User: The target is PhnH, a subunit of alpha-D-ribose 1-methylphosphonate 5-triphosphate synthase from Bacillales: METVHFTQRTFRTLMDCFARPGSKGTLQTLHSIEGLYSETLSVLMTLFDGEISFQAVDDSKRLHQELRQWTGAKVEDFHEADFIVVPANANKEQLLKVLEVVKIGNLIDPQQSATIVMELPQQSKEVVYQLTGPGILHKELVELGLSPDILVLRAMRNREFPLGVDVILIDENGEVLALPRTTKLEEVKS

The starting design is a 91-residue minibinder: MSEKEKLKKEFRERLEDLEKALKEIAEKYPDSFFVKLFGKSAKRVLKELEKLIKEESLNPDEIKKKFSELFDLWDDTEEKFLEKLKEFDKY

Modelled complex:
């Protein structure tokens, strides 16, 4: 009973973030796990169950085993996994390769696509992005500690609507931001 | 049939109505990530309702209270989903 109220609050925060891309939500935490922000675990406890699969951009067997124990989710290869977990210390070169292979759905069921849950590293260099798309009145300027290289690959995977992937970003302060596949991001260069 | 068994039967019928409503919403909005989020949230509530139907240690007043809380949570979840879907589709 108390766990379902916790996950419902997390679902509400995620829905708010997806409805207004670029807006930030604040996550509550119940538990902690080594190798992830506690707020990331809150998202995974909410979204994972025994009917879904995941893969982490991490070489540690410990993280996979703990996530299976917390959630009952299955581990699958990157090209088949429903969720991709990207820890803050994930290797960027590996992440770029993973983004090339994650599933993007099909025209019959575009939601058979990967959802990427990505942590923003501490002290990462923030880049200013202009966001446009559904849920955004005109444009939104957002500072993100997210490399333009990652967003270029995301854009490539999302180039043929309705196919693509959705991204959930979680920072070190426990704030969450959503990038639906329909949101376009452009780097604002000085 | 006991009061407890009559309550559980009534609530199972409501649970079946909610499962049908979930399926109808999923069919109406098949391309939306909001449907994916709503579906997961709704399934968690349905799982708790099923657990409560099978629970044997609670008296009828406790059962009734817990079902009321879960049905209220479902209504809040559905209302929130529809509200946010409309916000997303505006621009």
């Amino acid at each position: 009973m108390e766990t379902v109220h916790f996950t419902q609050r997390t679902f509400r925060t995620l829905m708010d973030c997806f409805a207004r891309p670029g807006s930030k939500g604040t996550l509550q935490t119940l538990h902690s796990i080594e190798g992830l922000y506690s707020e990331t675990l809150s998202v995974l406890m909410t979204l994972f169950d025994g009917e879904i699969s995941f893969q982490a951009v991490d070489d540690s067997k410990r993280l996979h085993q703990e996530l299976r124990q917390w959630t009952g989710a299955k581990v699958e290869d990157f090209h088949e996994a429903d969720f991709i977990v990207v820890p803050a210390n994930a290797n960027k070169e590996q992440l770029l390769k993973v983004l090339e292979v994650v599933k993007i759905g099909n025209l019959i069921d575009p939601q058979q696509s990967a959802t990427i849950v990505m942590e923003l590293p501490q002290q990462s260099k923030e880049v200013v992005y202009q966001l446009t798309g559904p849920g955004i009145l005109h444009k939104e300027l957002v500072e993100l500690g997210l490399s333009p290289d990652i967003l270029v690959l995301r854009a490539m995977r999302n180039r043929e609507f309705p196919l693509g992937v959705d991204v959930i970003l979680i920072d070190e302060n426990g704030e969450v931001l959503a990038l639906p596949r329909t949101t376009k991001l452009e780097e604002v260069k000085s | 049939m006991s009061e407890k068994e009559k309550l559980k039967k009534e609530f199972r019928e409501r649970l079946e109505d909610l499962e049908k409503a979930l399926k109808e919403i999923a069919e109406k909005y098949p391309d939306s990530f909001f449907v994916k989020l709503f579906g997961k949230s709704a399934k968690r509530v349905l799982k708790e309702l099923e657990k409560l139907i099978k629970e044997e240690s609670l008296n009828p007043d406790e059962i009734k209270k817990k079902f009321s809380e879960l049905f209220d949570l479902w209504d809040d979840t559905e209302e929130k989903f529809l509200e946010k879907l409309k916000e997303f589709d505006k621009y």

Where does it sit?

Expert: Its second and third helices lie along the target's N-terminal helix, around F11, M15 and F18, and reach target loops near D49, Q111 and G135. All structures and binding effects here are computed, and only experiments could confirm them. Each design mutates the binder and is compared with the best so far, called the reference.

User: Binder K80, in helix 3, rests against target R12. If the reference acquires K80Y, which way does binding move?

Expert: Probably nowhere; the prediction stays flat. Tyrosine keeps R12 and reaches target M15, apparently to little benefit. The starting design remains the reference.

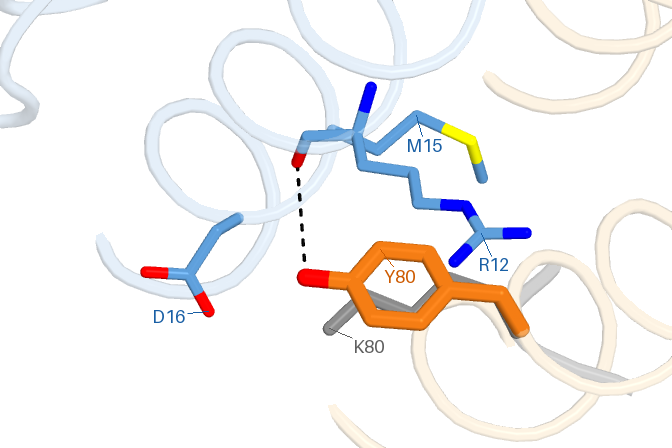
K80Y beside target R12, M15 and D16, with the old side chain gray, the new one orange and target residues blue. The close-ups each come from a single predicted structure, whose polar contacts are dashed; the text counts only contacts that most of the models share.

User: Binder F34, in helix 2, contacts target M15, F18 and A19, while the terminal Y91 contacts target I136 and L137. How would affinity compare with F34W/Y91P?

Expert: Predicted affinity is far lower, and the binder cannot be placed reliably. Tryptophan may crowd that hydrophobic patch, and proline removes an aromatic contact, but their effects cannot be separated.

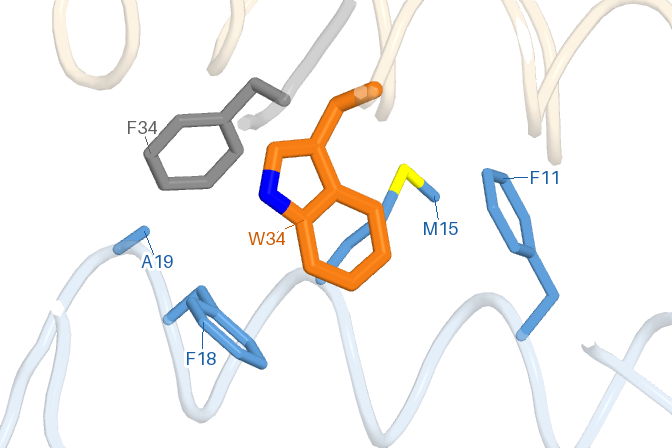
F34W with target F11, M15, F18 and A19.

User: Binder K40 touches target F11, hydrogen-bonds to the L47 backbone and forms a salt bridge with D49. Binder L73 meets target V4, H5 and Q8. Is K40I/L73H an improvement?

Expert: No, it is a predicted step backward. Isoleucine retains only nonpolar contact with L47. Histidine hydrogen-bonds to H5 and keeps Q8 but loses V4, and binder L70 leaves target M1. The missing salt bridge and thinner hydrophobic contact could both contribute.

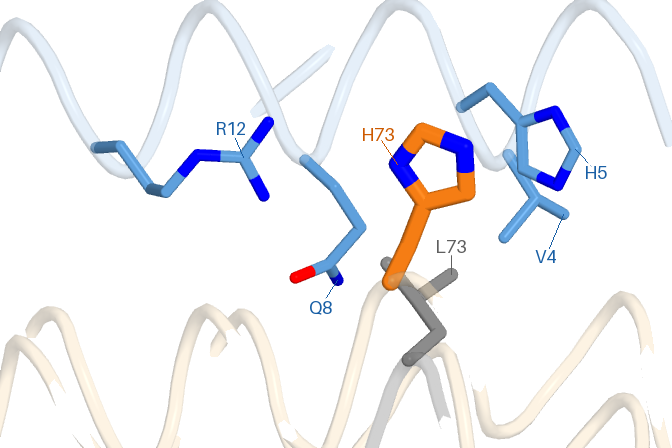
L73H with target V4, H5, Q8 and R12.

User: Binder K36 hydrogen-bonds to target T115 and the S113 backbone. Binder F88 touches target A19 and P134, with a backbone hydrogen bond to G135. Is K36R/F88L predicted to be the better binder?

Expert: No, it is predicted comparable. Arginine trades its hydrogen bonds for Q111 contact and a D166 salt bridge, but approaches the target's positive R181. Leucine keeps A19 and P134 without the G135 bond. Gains and losses may cancel, and the reference stands.

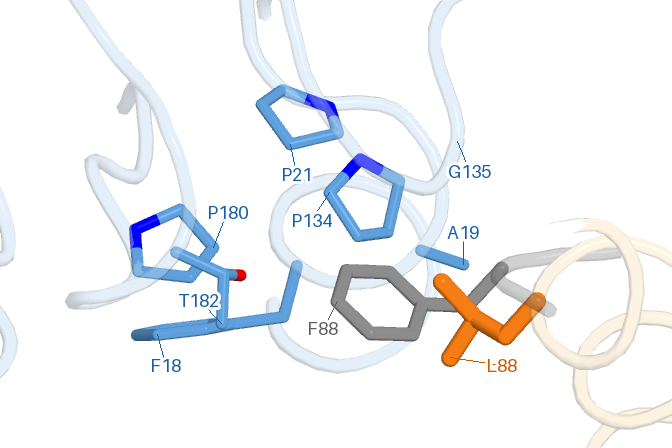
F88L with target F18, A19, P21, P134, G135, P180 and T182.

User: Evaluate F34W/K36R, which alters the binder's contacts with target M15, F18 and A19, and with S113 and T115: better, worse or equivalent?

Expert: A far worse binder in the prediction, with no dependable placement. K36R is tolerated alongside F88L, whereas both designs containing F34W fare badly. That points to the bulkier tryptophan, although it is never tested alone.

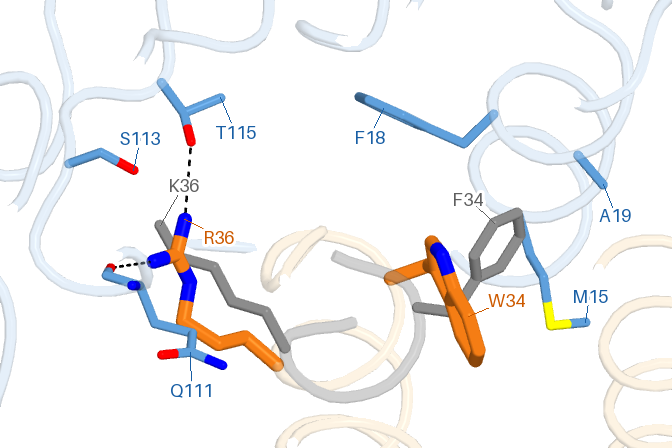
K36R and F34W with target M15, F18, A19, Q111, S113 and T115.

User: In helix 3, binder E69 only grazes target M1, and E87 forms a salt bridge with target R20. Which way does binding move with E69M/E87M?

Expert: Sharply downward, most likely; the modelled complex becomes uncertain. Methionine cannot pair with R20's charge, a plausible cost, though E69M may share responsibility.

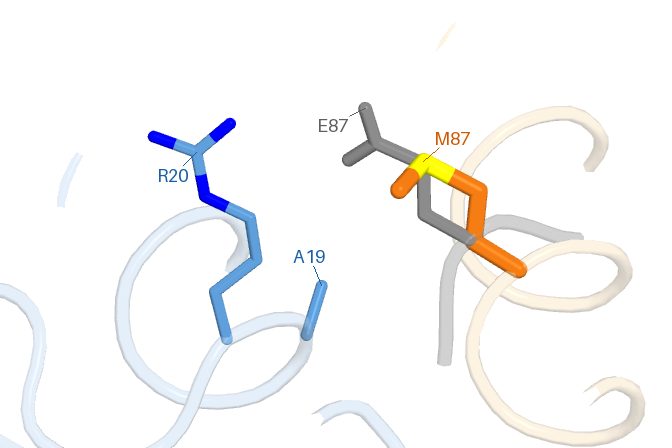
E87M with target A19 and R20.

User: Binder F33 lies against target F18, T115 and D166, and binder L70 against target M1. Imagine a version with F33N/L70F. How would its affinity compare?

Expert: Much lower predicted affinity, without a trustworthy binding arrangement. Small, polar asparagine probably cannot cover F18 as a phenyl ring does. The added bulk at position 70 could also interfere.

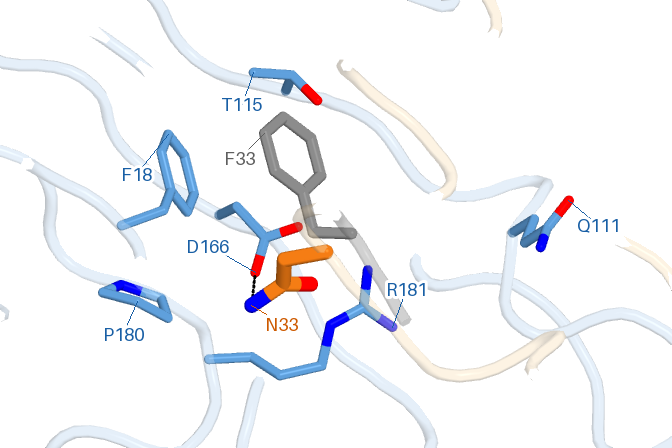
F33N with target F18, Q111, T115, D166, P180 and R181.

User: F33Q/L73F replaces that same ring over target F18, along with the binder leucine beside target V4, H5 and Q8. Is it an improvement?

Expert: No, it is a large predicted step backward, and the binder's position is unresolved. Both polar replacements of F33 accompany heavy losses, suggesting the ring matters, but phenylalanine might also fit poorly at 73.

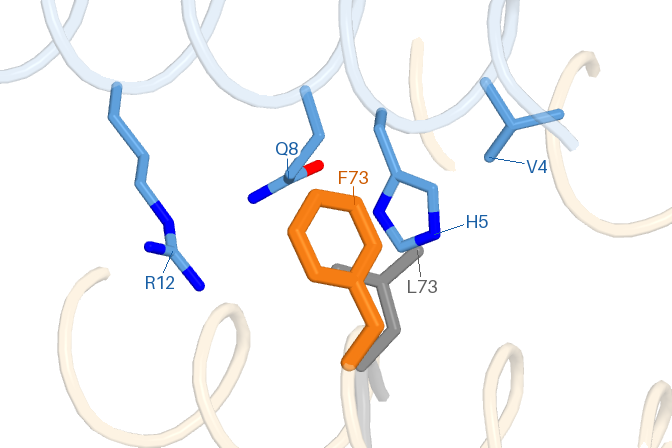
L73F with target V4, H5, Q8 and R12.

User: Binder S41, in helix 2, hydrogen-bonds to target Q8 and touches F11, while binder E87 pairs with target R20. Is S41Y/E87D predicted to bind better?

Expert: No, it is predicted worse. Tyrosine contacts Q8 and F11 without serine's hydrogen bonds, and aspartate makes no lasting target contact. Binder F38 and T77 gain contact with target F11, but binder F88 leaves A19. Aspartate seems too short to reach R20, though either mutation could explain the decline.

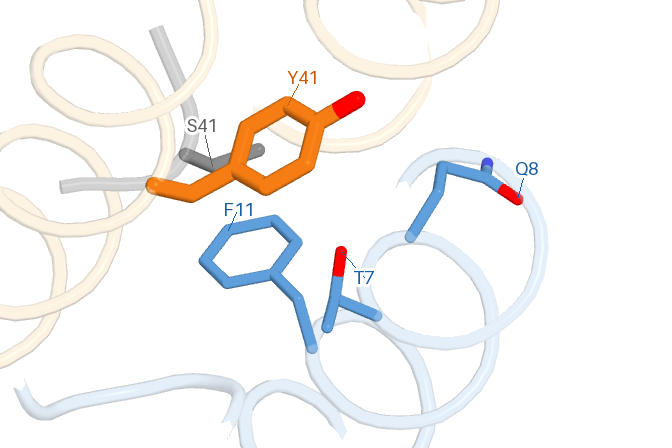
S41Y with target T7, Q8 and F11.

User: Binder L73 contacts target V4, H5 and Q8, and binder Y91 the loop at target I136 and L137. Is L73K/Y91F better, worse or equivalent?

Expert: Far worse by prediction, with no clear docking position. Lysine puts a charge beside nonpolar V4, which looks more disruptive than removing tyrosine's hydroxyl, but neither change is isolated.

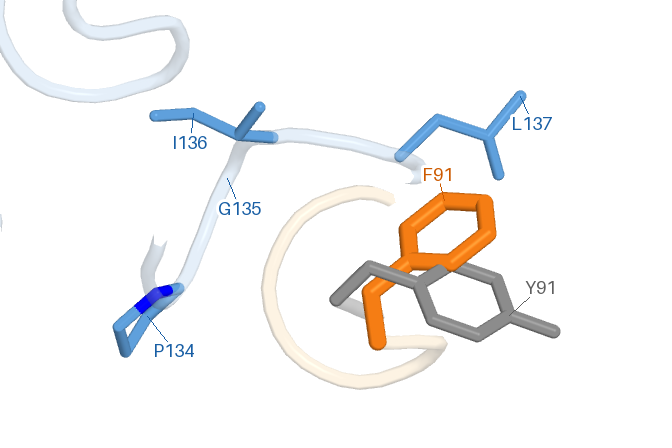
Y91F with target P134, G135, I136 and L137.

User: Binder L37 nestles among target F11, L14, M15 and F18, and binder K66 touches target M1. Where would L37M/K66V take binding?

Expert: Far downward, most likely, as no reliable complex emerges. Methionine is hydrophobic too, so leucine's branched shape may matter. Alternatively valine, which suits helices poorly, may unsettle helix 3.

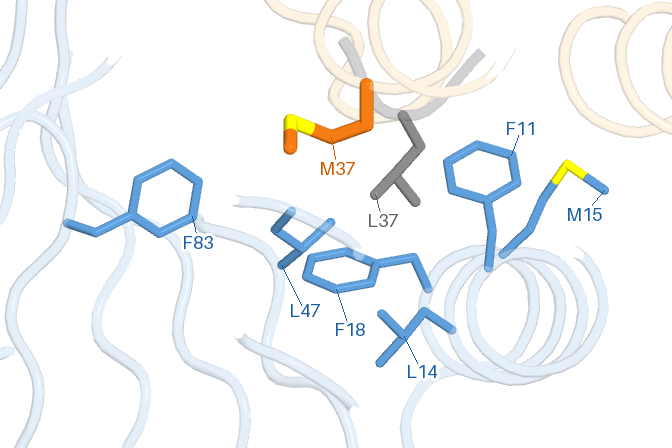
L37M with target F11, L14, M15, F18, L47 and F83.

User: Binder F81 just brushes target M15, and binder E87 has its salt bridge to target R20. How would F81P/E87K compare in affinity?

Expert: Its predicted affinity is much lower, and its placement is doubtful. Proline could break helix 3, while lysine would face R20 with a like charge. Either might be enough.

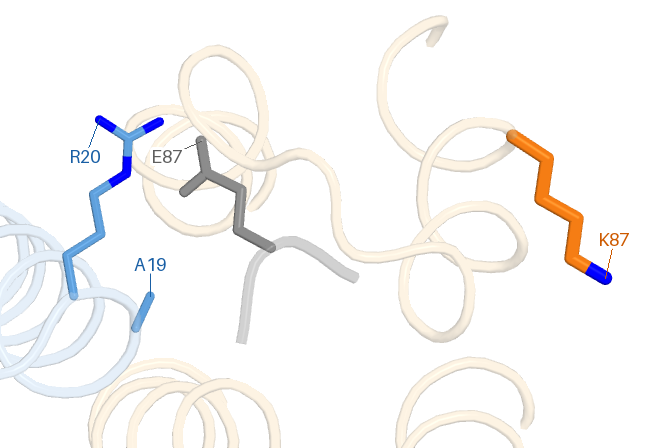
E87K with target A19 and R20, overlaid on the reference pose.

User: Binder K40 engages target F11, L47 and D49, and its neighbor S41 hydrogen-bonds to target Q8 beside F11. Is K40R/S41M an improvement?

Expert: Yes, a large predicted improvement, and it becomes the reference. Arginine retains L47 contact and the D49 salt bridge, while methionine spreads across T7, Q8 and F11. Binder K47 also pairs with target D49, and binder T77 and K80 reach target F11, though T77 loses its Q8 hydrogen bond.

Flexible methionine may fill space around F11 that serine leaves open, while arginine preserves the charge pairing. Neither can be credited alone.

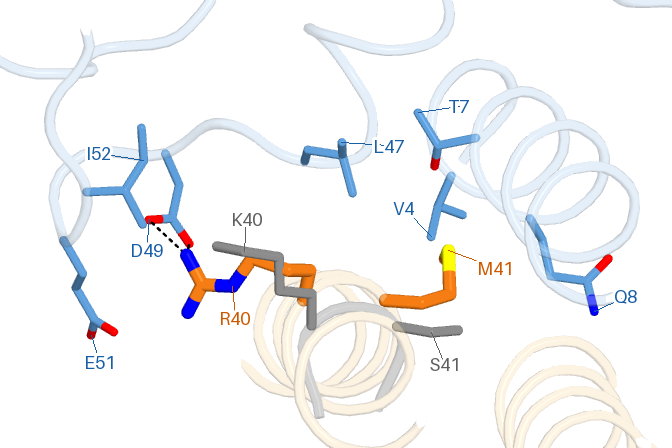
K40R and S41M with target V4, T7, Q8, L47, D49, E51 and I52.

User: Binder D76, in helix 3, makes only glancing contact with target Q8 and R12. Is adding D76W predicted to give a better binder?

Expert: No, it is predicted far worse, with no convincing bound arrangement. This mutation alone is responsible. Tryptophan may not fit between the helices, or the negative charge near R12 may help more than the faint contact suggests.

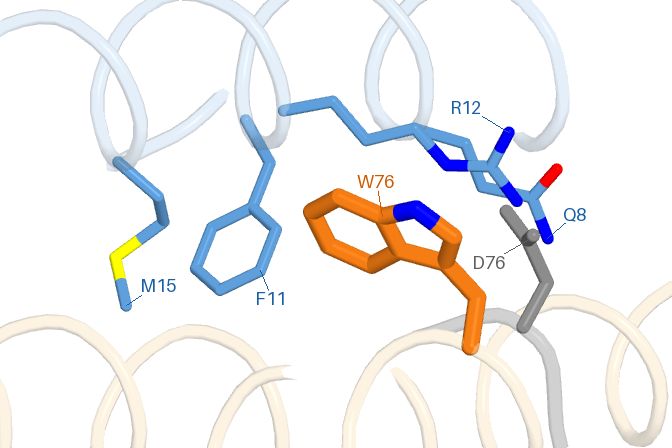
D76W with target Q8, F11, R12 and M15.

User: Binder A26, in helix 1, has no persistent contact with the target. Is A26Y better, worse or equivalent?

Expert: A better binder in the prediction, so it joins K40R/S41M in the reference. Tyrosine makes no steady target contact either, but binder D31 now touches target Q111 and hydrogen-bonds to its backbone. The ring may steady the binder's loop, an indirect effect that the contacts do not establish.

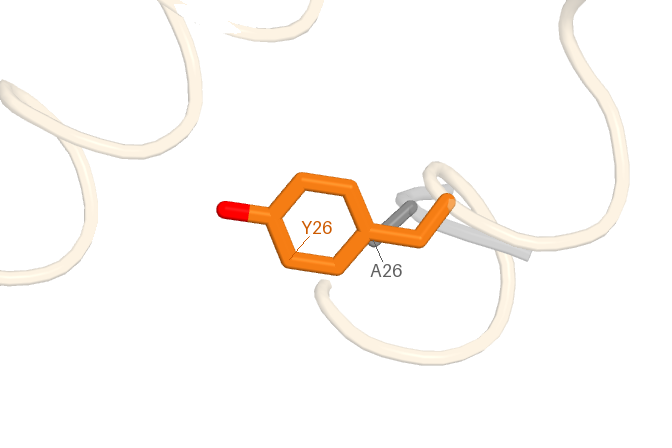
A26Y, with no target residue close enough to be drawn.

User: That loop residue, D31, touches target P110 and Q111, bonds to the Q111 backbone and sits near the target's similarly charged D109. Which way does binding move with D31G?

Expert: Steeply downward, most likely. Glycine scarcely reaches P110 and Q111. Binder K36 also shifts its hydrogen bonding from Q111 to T115, approaching the target's positive R181. Losing the anchor and loosening the loop probably outweigh any relief of repulsion from D109.

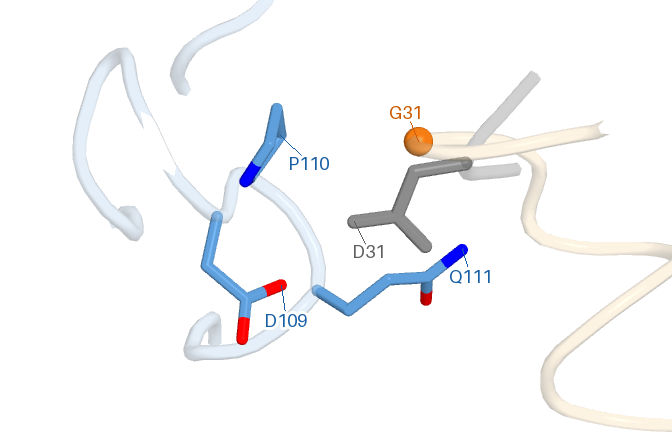
D31G with target D109, P110 and Q111.

User: In the reference, binder L37 contacts target F11, L14 and M15. How would affinity compare with L37R?

Expert: Predicted affinity is far lower, and no credible placement is found. Arginine would likely bury a long, charged side chain among hydrophobic residues. The loss with L37M/K66V hints that shape matters here as well.

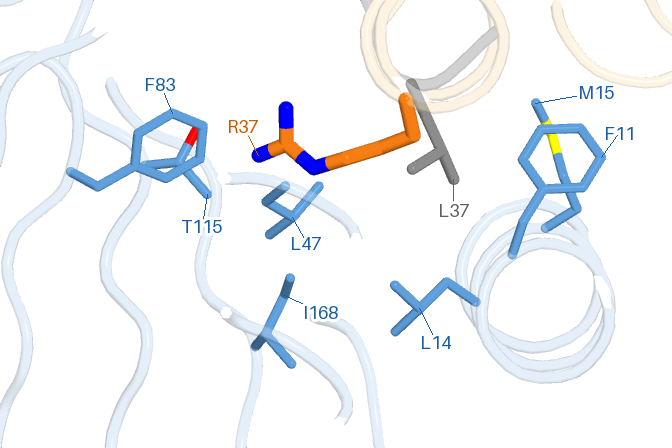
L37R with target F11, L14, M15, L47, F83, T115 and I168, overlaid on the reference pose.

User: Which design comes out best overall?

Expert: A26Y/K40R/S41M, which has a confidently modelled interface and is predicted to bind far better than the start.

Its sequence is: MSEKEKLKKEFRERLEDLEKALKEIYEKYPDSFFVKLFGRMAKRVLKELEKLIKEESLNPDEIKKKFSELFDLWDDTEEKFLEKLKEFDKY

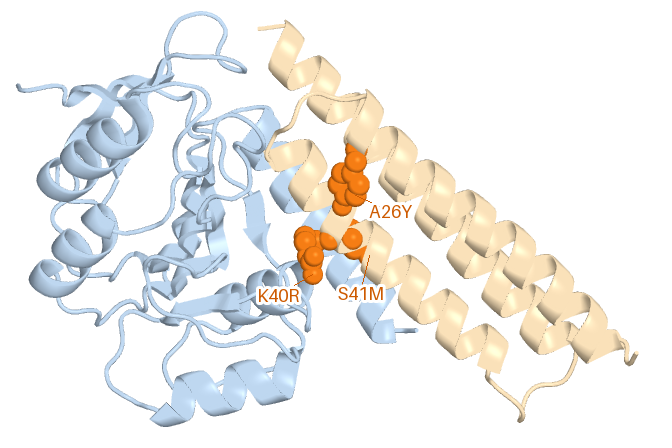
The whole final complex, with the target pale blue, the binder pale orange and side chains that differ from the start as orange spheres.

User: What does this target want from a binder?

Expert: The predictions favor close-fitting hydrophobic side chains along its N-terminal helix: binder F33 and F34 around target F18, L37 among F11, L14 and M15, M41 across T7, Q8 and F11, and L73 beside V4. Farther along, binder F88 and Y91 cover the target loop from P134 to L137, with leucine tolerated at 88 alongside K36R.

Around that core, they favor matched polar partners: binder R40 facing target D49, E87 long enough to reach R20, and D31 bonded to the Q111 backbone. Binder R44 bonding to the target backbone around T46 and K84 pairing with D16 are present at both start and finish, but untested. Tyrosine at binder position 26 appears to help from outside the interface.

The clearest things to avoid are arginine at 37, glycine at 31 and tryptophan at 76, each heavily penalized alone. Paired mutations argue, less conclusively, against tryptophan at 34, polar residues at 33, replacing L73, proline within helix 3, and shortening, neutralizing or reversing the charged side chain at 87.